# Reading the interface between a minibinder and a universal stress protein

The surface this binder covers is part helix, part sheet. The helix presents a row of arginines, and beside them lies a hydrophobic patch that extends onto the neighboring strands. It belongs to our target, a nucleotide-binding universal stress protein of the UspA family from Microbacteriaceae.

Target sequence: MSDRNESAAESEDRIHPGGRIVVGVDGSASSLSALRRGARMAERLGCTLAGVTVWEFPQSWPGYVMDGWSPEADAHTIADEAAAEVFGPTTPEWYSKVIRNGSPARQLIAESEDAEMLIVGSRGLGGFTGLLLGSVSRSCVEHADCPVLVIHGAEGAARH

Starting binder sequence: MTKEEVDRLFERARELGLEDGKSPYTPEERAEGAAEIIGALAESEDEELREEVERLINIALRFLFEEVVTAKNPVANIYLHKALDYIEANDQ

Computed backbone of the complex, before any changes:
């Protein structure tokens, strides 16, 4: 008696399980907040989450390399520390660390081409400006093909 | 938060069509209502109602996410932000 027919109306209320959320991670407070929010959304909604950290050589590099330093190794450290802060010592199976080289905005936009959503902090590590959005988040908002969620850090709200 | 208050919010979610997608309300009103439901529930500390509260939060959050992703509703983006603020303020 309890299950006569499966209802066609139930098949129309789909979510996109296994959808992909992309988060930009650069070690800033707003990017850590973005990662935390992305993690809560992915867990609650059954999505995967990619934390994307982008590295490039410093533009005004002084012409010598410090022994043992690498911008790529630095990016791995940033990504690992952010994940540890949000997830603790073990990351969930639906989370992926992604390391890319190049312009941060371009790489985030490219990575998000197959994503349901891109999440970015409002500012990066260069943190102080009179602007509400840093150049990376503004470029993502203007050019990404998926919706962009911009997360403001506490520093922006406390300006005096 | 009482059982009656949670039940009333479930009825509100049903009225807004947050699970079944049909409603006499505009997409903007539905997005606002979804965020209001999350805001009311996010402060709940009642362990006996925890599963019901979490389920309703997830229903409303899923609606907001899908409105941003699928319908590209710009007002839903605003309310998704508010909903996440509510959740984080009470997560500790």
């Amino acid at each position: 008696m309890s299950d006569r027919n499966e209802s066609a109306a139930e098949s129309e209320d789909r979510i996109h399980p296994g959808g992909r959320i992309v988060v930009g991670v650069d070690g800033s407070a707003s990017s850590l907040s973005a990662l935390r929010r992305g993690a809560r959304m992915a867990e609650r909604l059954g999505c995967t989450l990619a934390g994307v950290t982008v590295w490039e050589f410093p533009q005004s590099w002084p012409g010598y390399v410090m022994d043992g330093w690498s911008p790529e190794a630095d990016a791995h450290t940033i990504a690992d520390e952010a994940a540890a802060e949000v997830f603790g010592p073990t990351t969930p199976e639906w989370y992926s660390k992604v390391i890319r080289n190049g312009s941060p905005a371009r790489q985030l936009i490219a990575e998000s081409e197959d994503a349901e959503m891109l999440i970015v902090g409002s500012r990066g590590l260069g943190g102080f400006t009179g602007l509400l959005l840093g150049s990376v988040s503004r470029s993502c908002v203007e050019h990404a093909d998926c919706p962009v969620l911009v997360i403001h850090g506490a520093e922006g709200a406390a300006r005096h | 938060m009482t059982k009656e208050e949670v039940d009333r919010l479930f009825e509100r979610a049903r009225e807004l069509g947050l699970e079944d997608g049909k409603s006499p309300y505009t997409p903007e009103e539905r997005a606002e209502g979804a965020a209001e439901i999350i805001g009311a529930l996010a402060e709940s500390e009642d362990e006996e109602l925890r599963e019901e509260v979490e389920r309703l939060i997830n229903i409303a959050l899923r609606f907001l996410f899908e409105e941003v992703v699928t319908a590209k509703n710009p007002v839903a983006n605003i309310y998704l932000h508010k909903a996440l603020d509510y959740i984080e303020a009470n997560d500790q």

The binder has 92 residues and meets the target through helices 3 and 4. All structures and rankings here are computed, with nothing measured at the bench. Every mutation is made in the binder, and each variant is compared with its parent, the best design so far.

## Along helix 3

The binder's Asn58 lies against target Arg44 and hydrogen-bonds to it. What does Asn58Tyr do?

Prediction: The variant ranks worse, so the parent stays. Its placement on the target is too uncertain to read contacts from, though a bulky ring may be unable to reproduce the small amide's hydrogen bond.

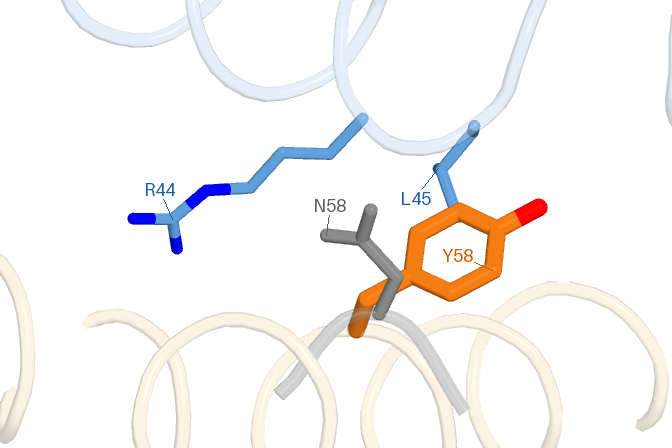
Asn58Tyr, with the old side chain in gray, the new one in orange, and target Arg44 and Leu45 in blue. These views use one predicted model apiece and draw its polar contacts as dashes; a bond that most other predictions lack is treated as absent in the text.

Farther along, Val69 rests on Glu116 in a target loop. How does Val69Thr fare?

Prediction: It ranks far better and becomes the parent. Threonine touches target Met117 as well as Glu116. It keeps valine's branched shape, and its hydroxyl plausibly suits an acidic neighbor better than a methyl does.

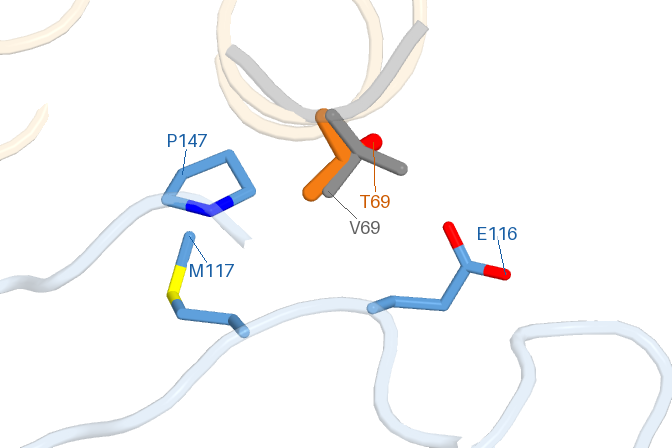
Val69Thr beside target Glu116, Met117 and Pro147.

## Facing the target's helix

Glu88, on binder helix 4, forms a salt bridge with target Arg37. What if Glu88Lys reverses the charge?

Prediction: This ranks far worse. The bridge disappears, lysine only grazes target Arg40, and binder Leu80 loses touch with target Met41. Repulsion from the arginines is the likely cause.

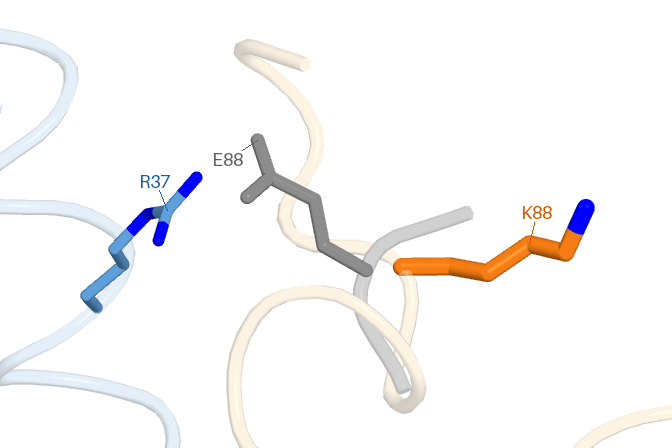
Glu88Lys with target Arg37.

On helix 3, Leu61 nestles against target Arg44 and Leu45. What comes of Leu61Val?

Prediction: The design ranks far worse, and no reliable binding arrangement emerges. Valine is also hydrophobic, but it may be too short to reach, and it is less comfortable in a helix.

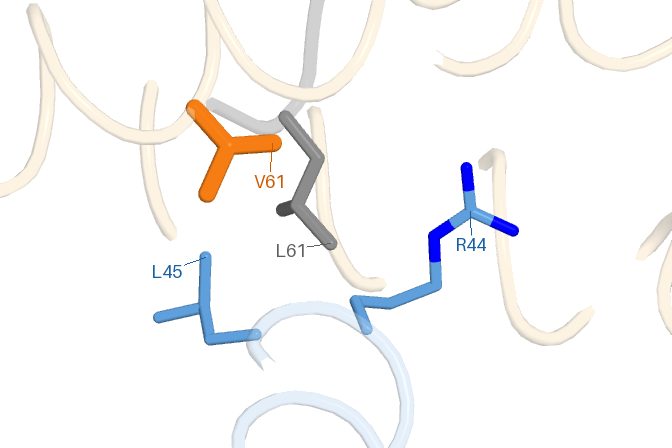
Leu61Val near target Arg44 and Leu45.

Asn90, on helix 4, has no consistent contact with the target. Does Asn90Tyr matter?

Prediction: It ranks better and is carried forward. The tyrosine just brushes target Arg44, while binder Glu88 gains contact with target Arg40. The helix may settle a little differently, but such light contact explains little.

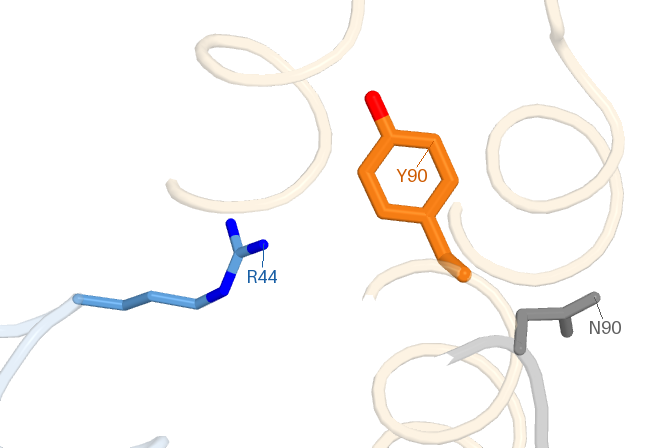
Asn90Tyr with target Arg44.

## The strand and the rim

His81, also on helix 4, sits against Leu149 in a target strand. What happens with His81Phe?

Prediction: Phenylalanine ranks worse. It meets target Ile151 instead, binder Leu80 shifts from target Met41 to Met117, and binder Glu88 leaves target Arg40. The new ring seems to disturb how helix 4 is seated.

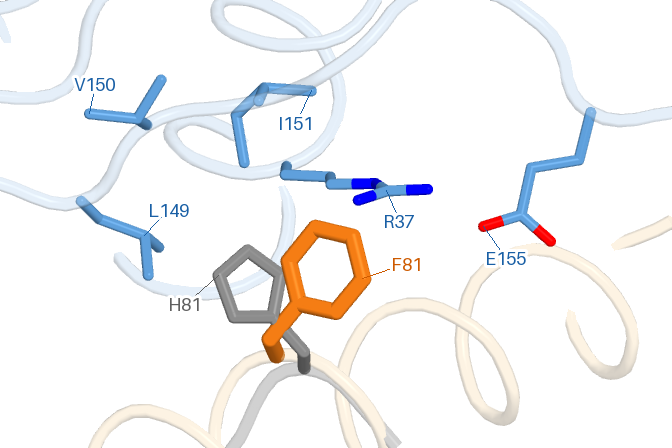
His81Phe among target Arg37, Leu149, Val150, Ile151 and Glu155.

Glu54 of helix 3 pairs its charge with target Arg44. How does the shorter acid of Glu54Asp compare?

Prediction: The ranking is about the same, and the parent is retained. Aspartate keeps the salt bridge, although binder Glu88 loses contact with target Arg40. Either length appears to serve.

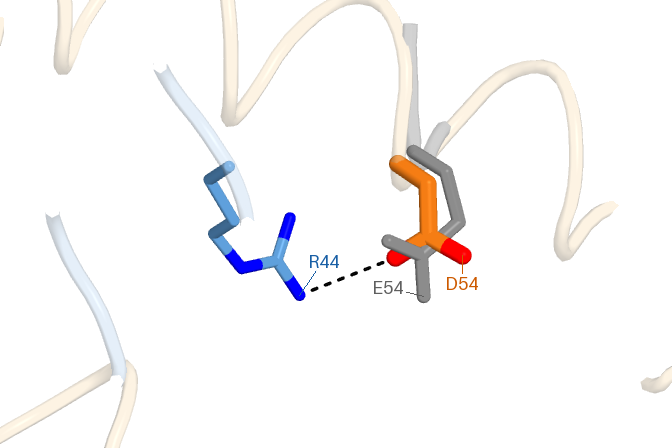
Glu54Asp opposite target Arg44.

Asn77, on helix 4, only skims Val148 and Leu149 of the target strand. What would you expect from Asn77Met?

Prediction: It ranks better, giving a new parent. Methionine settles onto target Leu149, probably because a flexible, nonpolar chain matches a leucine better than a short amide can.

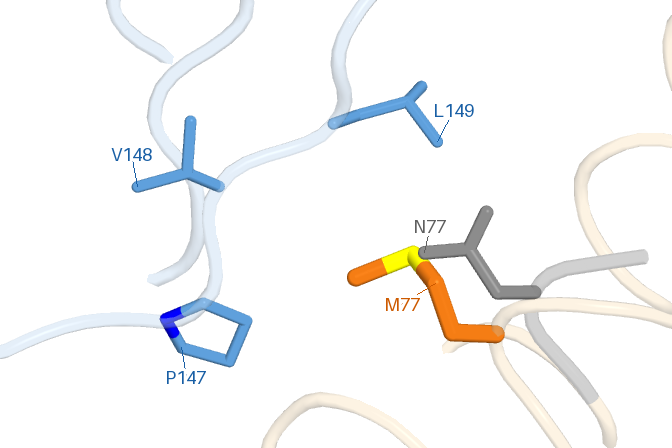
Asn77Met alongside target Pro147, Val148 and Leu149.

## The hydrophobic patch

Binder Leu61 touches both a charged target residue, Arg44, and a nonpolar one, Leu45. Where does Leu61Glu land?

Prediction: It ranks far worse. Glutamate bridges to target Arg40 and still touches Leu45, but the contacts around target Arg44 rearrange: binder Asn58 and Asp91 let go of it, while Glu54 gains a backbone hydrogen bond. The new polar contacts apparently cannot replace leucine's fit.

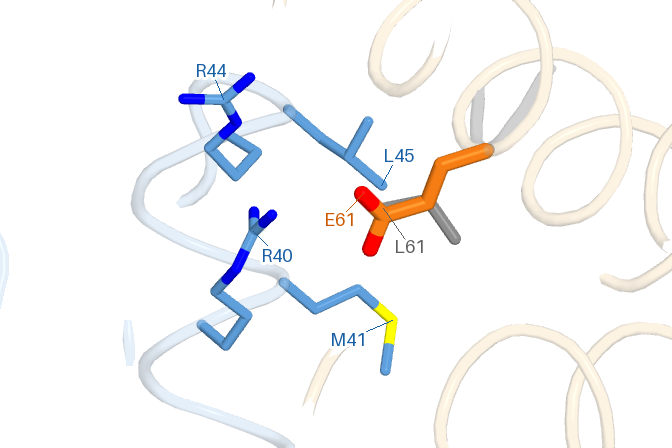
Leu61Glu amid target Arg40, Met41, Arg44 and Leu45.

Phe65 reaches from helix 3 to target Ile21, Met41, Leu45, Cys47, Glu116 and Met117. What follows from Phe65Asn?

Prediction: Asparagine ranks far worse. Of those partners only Leu45 remains, suggesting that a small polar group leaves the patch largely unfilled.

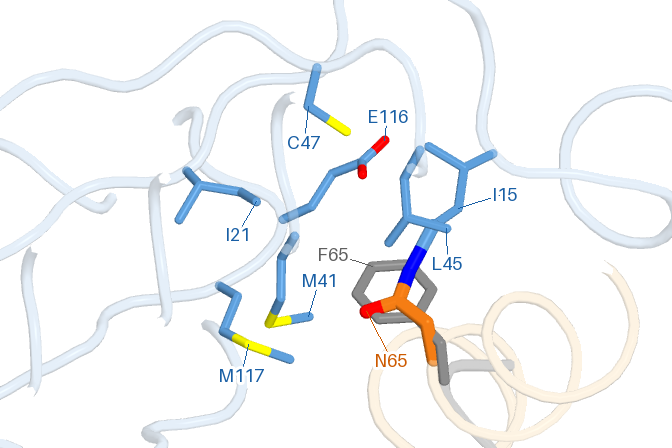
Phe65Asn with target residues including Ile21, Met41, Leu45, Cys47 and Met117.

## The acids of helix 4

Binder Glu88 now bridges to target Arg37 and leans on Arg40. What does Glu88Asp change?

Prediction: It ranks roughly level with the parent and is not kept. Aspartate forms salt bridges with both arginines, while binder Arg62 loses its hydrogen bond to the backbone of target Leu45. Set beside the lysine result, this suggests that charge matters more here than length.

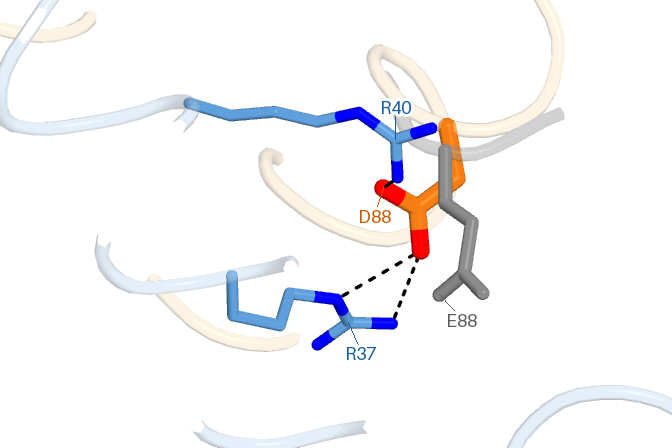
Glu88Asp facing target Arg37 and Arg40.

Binder Asp85 also makes a salt bridge with target Arg37. What about Asp85Ser?

Prediction: The ranking hardly moves, so aspartate stays. Serine hydrogen-bonds to the same arginine, which may suffice while binder Glu88 supplies a negative charge.

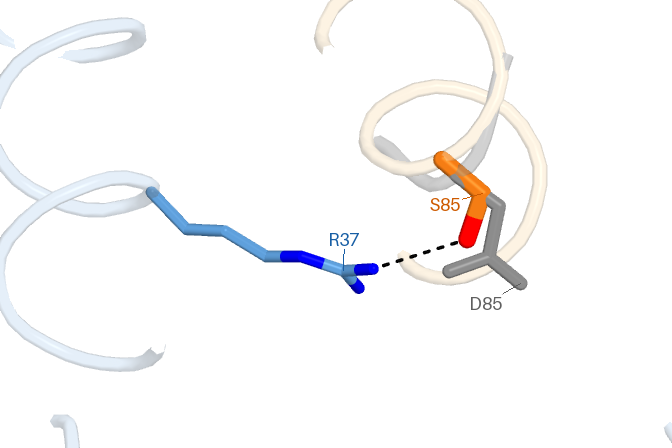
Asp85Ser next to target Arg37.

## In and around the central contacts

Phe63, on helix 3, has no regular partner on the target. Does adding a hydroxyl through Phe63Tyr make a difference?

Prediction: The two rank about equally, and the parent stands. Tyrosine likewise finds no lasting contact. Binder Lys72 picks up target Pro147, to no evident benefit.

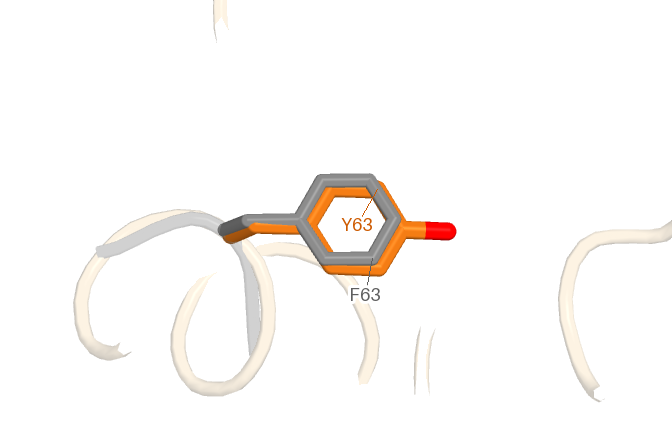
Phe63Tyr, with no target residue near enough to draw.

Return to binder Leu61, lying on target Arg44 and Leu45. How does an aromatic ring, Leu61Tyr, perform?

Prediction: It ranks worse. Tyrosine keeps those partners and adds target Met41, but binder Asn58 no longer lies against target Arg44, and binder Phe65 loses target Ile21. The larger ring probably crowds its neighbors.

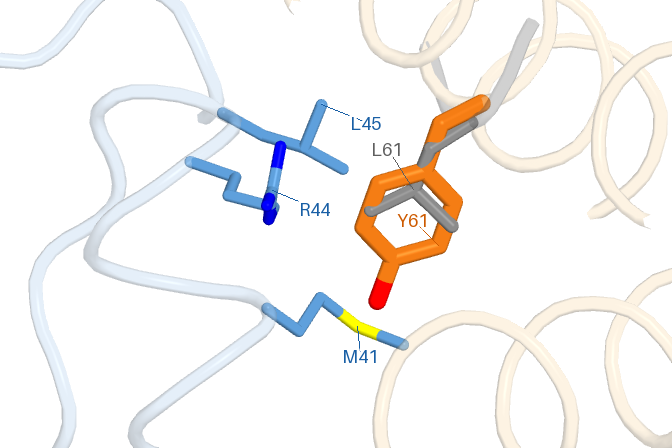
Leu61Tyr beside target Met41, Arg44 and Leu45.

The ring of binder Phe65 spans the patch from target Met41 and Leu45 to Ile21 and Met117. What if Phe65Ile offers a different hydrophobic shape?

Prediction: The variant ranks far worse. Isoleucine touches only target Ile15, Met41 and Leu45, and binder Leu61 and Arg62 each lose a contact with that leucine. Binder Thr69 also trades target Glu116 for Pro147. Hydrophobicity alone seems insufficient.

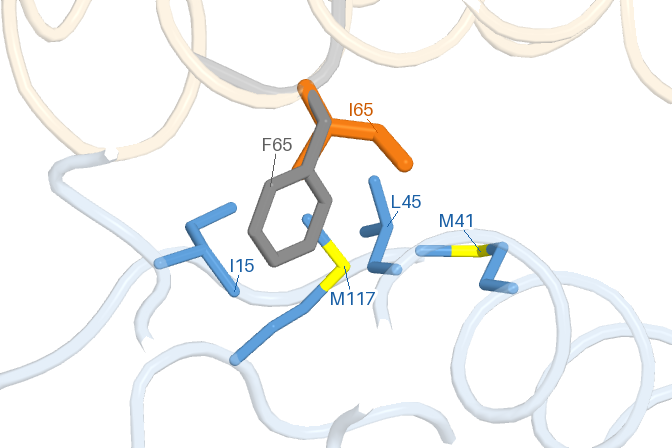
Phe65Ile, with the old binder overlaid on the new pose, near target Ile15, Met41, Leu45 and Met117.

Arg50, early in helix 3, makes no sustained contact with the target. What is the effect of Arg50Lys?

Prediction: The rank is essentially unchanged, and arginine remains. Lysine does not engage the target either, so the interface presumably feels little of the swap.

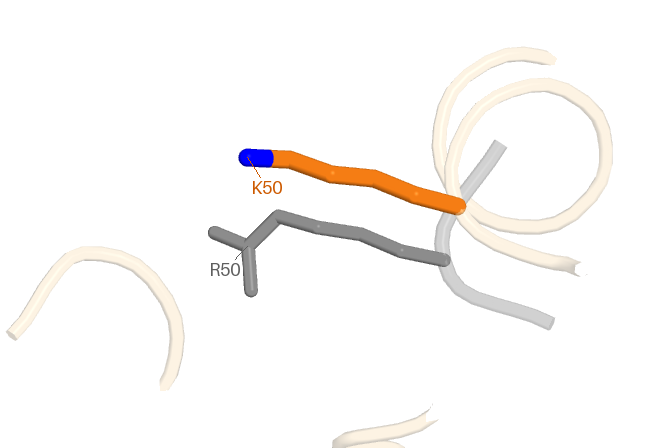
Arg50Lys, with no target residue within drawing range.

Consider binder Phe65 again, with its contacts across the target's helix and sheet. How does Phe65Thr do?

Prediction: Threonine ranks far worse. It reaches only target Leu45 and, like asparagine and isoleucine, probably lacks the breadth to cover the patch.

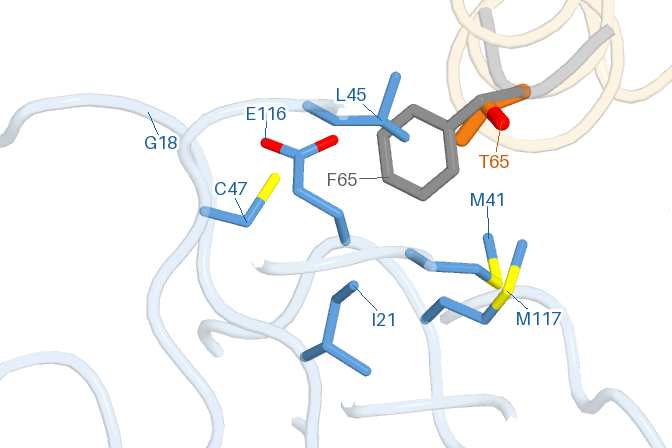
Phe65Thr with target residues including Ile21, Met41, Leu45, Cys47 and Met117.

Leu84, on helix 4, fits against target Arg37 and Met41. What does Leu84Trp bring?

Prediction: It ranks far worse. Tryptophan retains both partners and adds target Arg40, while binder Asn58 loses its packing against target Arg44. The indole may be too bulky, though these contacts do not explain so large a drop.

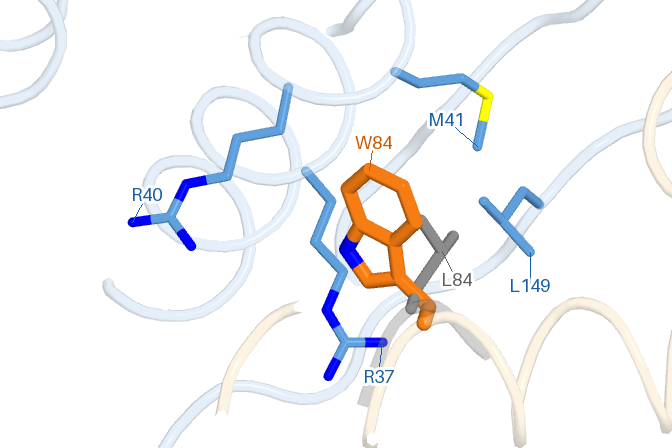
Leu84Trp among target Arg37, Arg40, Met41 and Leu149.

## The whole interface

The best design combines Val69Thr, Asn77Met and Asn90Tyr. It ranks far better than the start, and its interface is predicted with confidence.

Final binder sequence: MTKEEVDRLFERARELGLEDGKSPYTPEERAEGAAEIIGALAESEDEELREEVERLINIALRFLFEEVTTAKNPVAMIYLHKALDYIEAYDQ

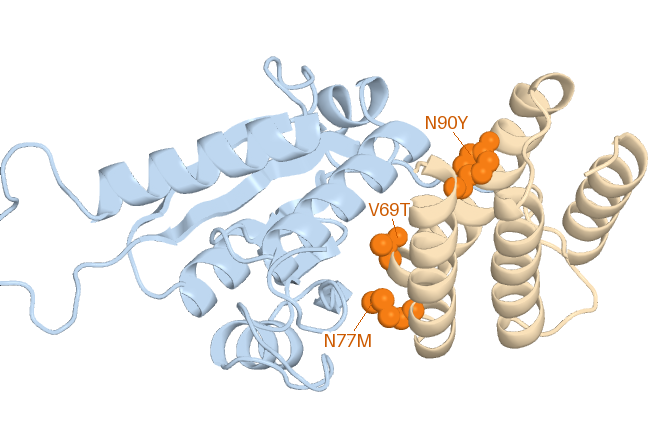
The final complex, with the target in pale blue, the binder in pale orange, and side chains that differ from the start as orange spheres.

So what does this target want? At the center, the predictions favor a broad aromatic ring at binder position 65, flanked by leucines at 61 and 84. Toward the target's loop and strand, they favor a small polar threonine at 69, a nonpolar methionine at 77, and histidine over phenylalanine at 81.

Facing the arginines, they favor an acid of either length at binder position 88, asparagine over tyrosine at 58 and, for less clear reasons, tyrosine at 90. Position 54 accepts either acid, 85 tolerates serine, and 50 and 63 allow conservative swaps. The predictions argue against a positive charge at 88, a smaller side chain at 61 or 65, an acid at 61, and extra bulk at 61 or 84, even when it adds a contact.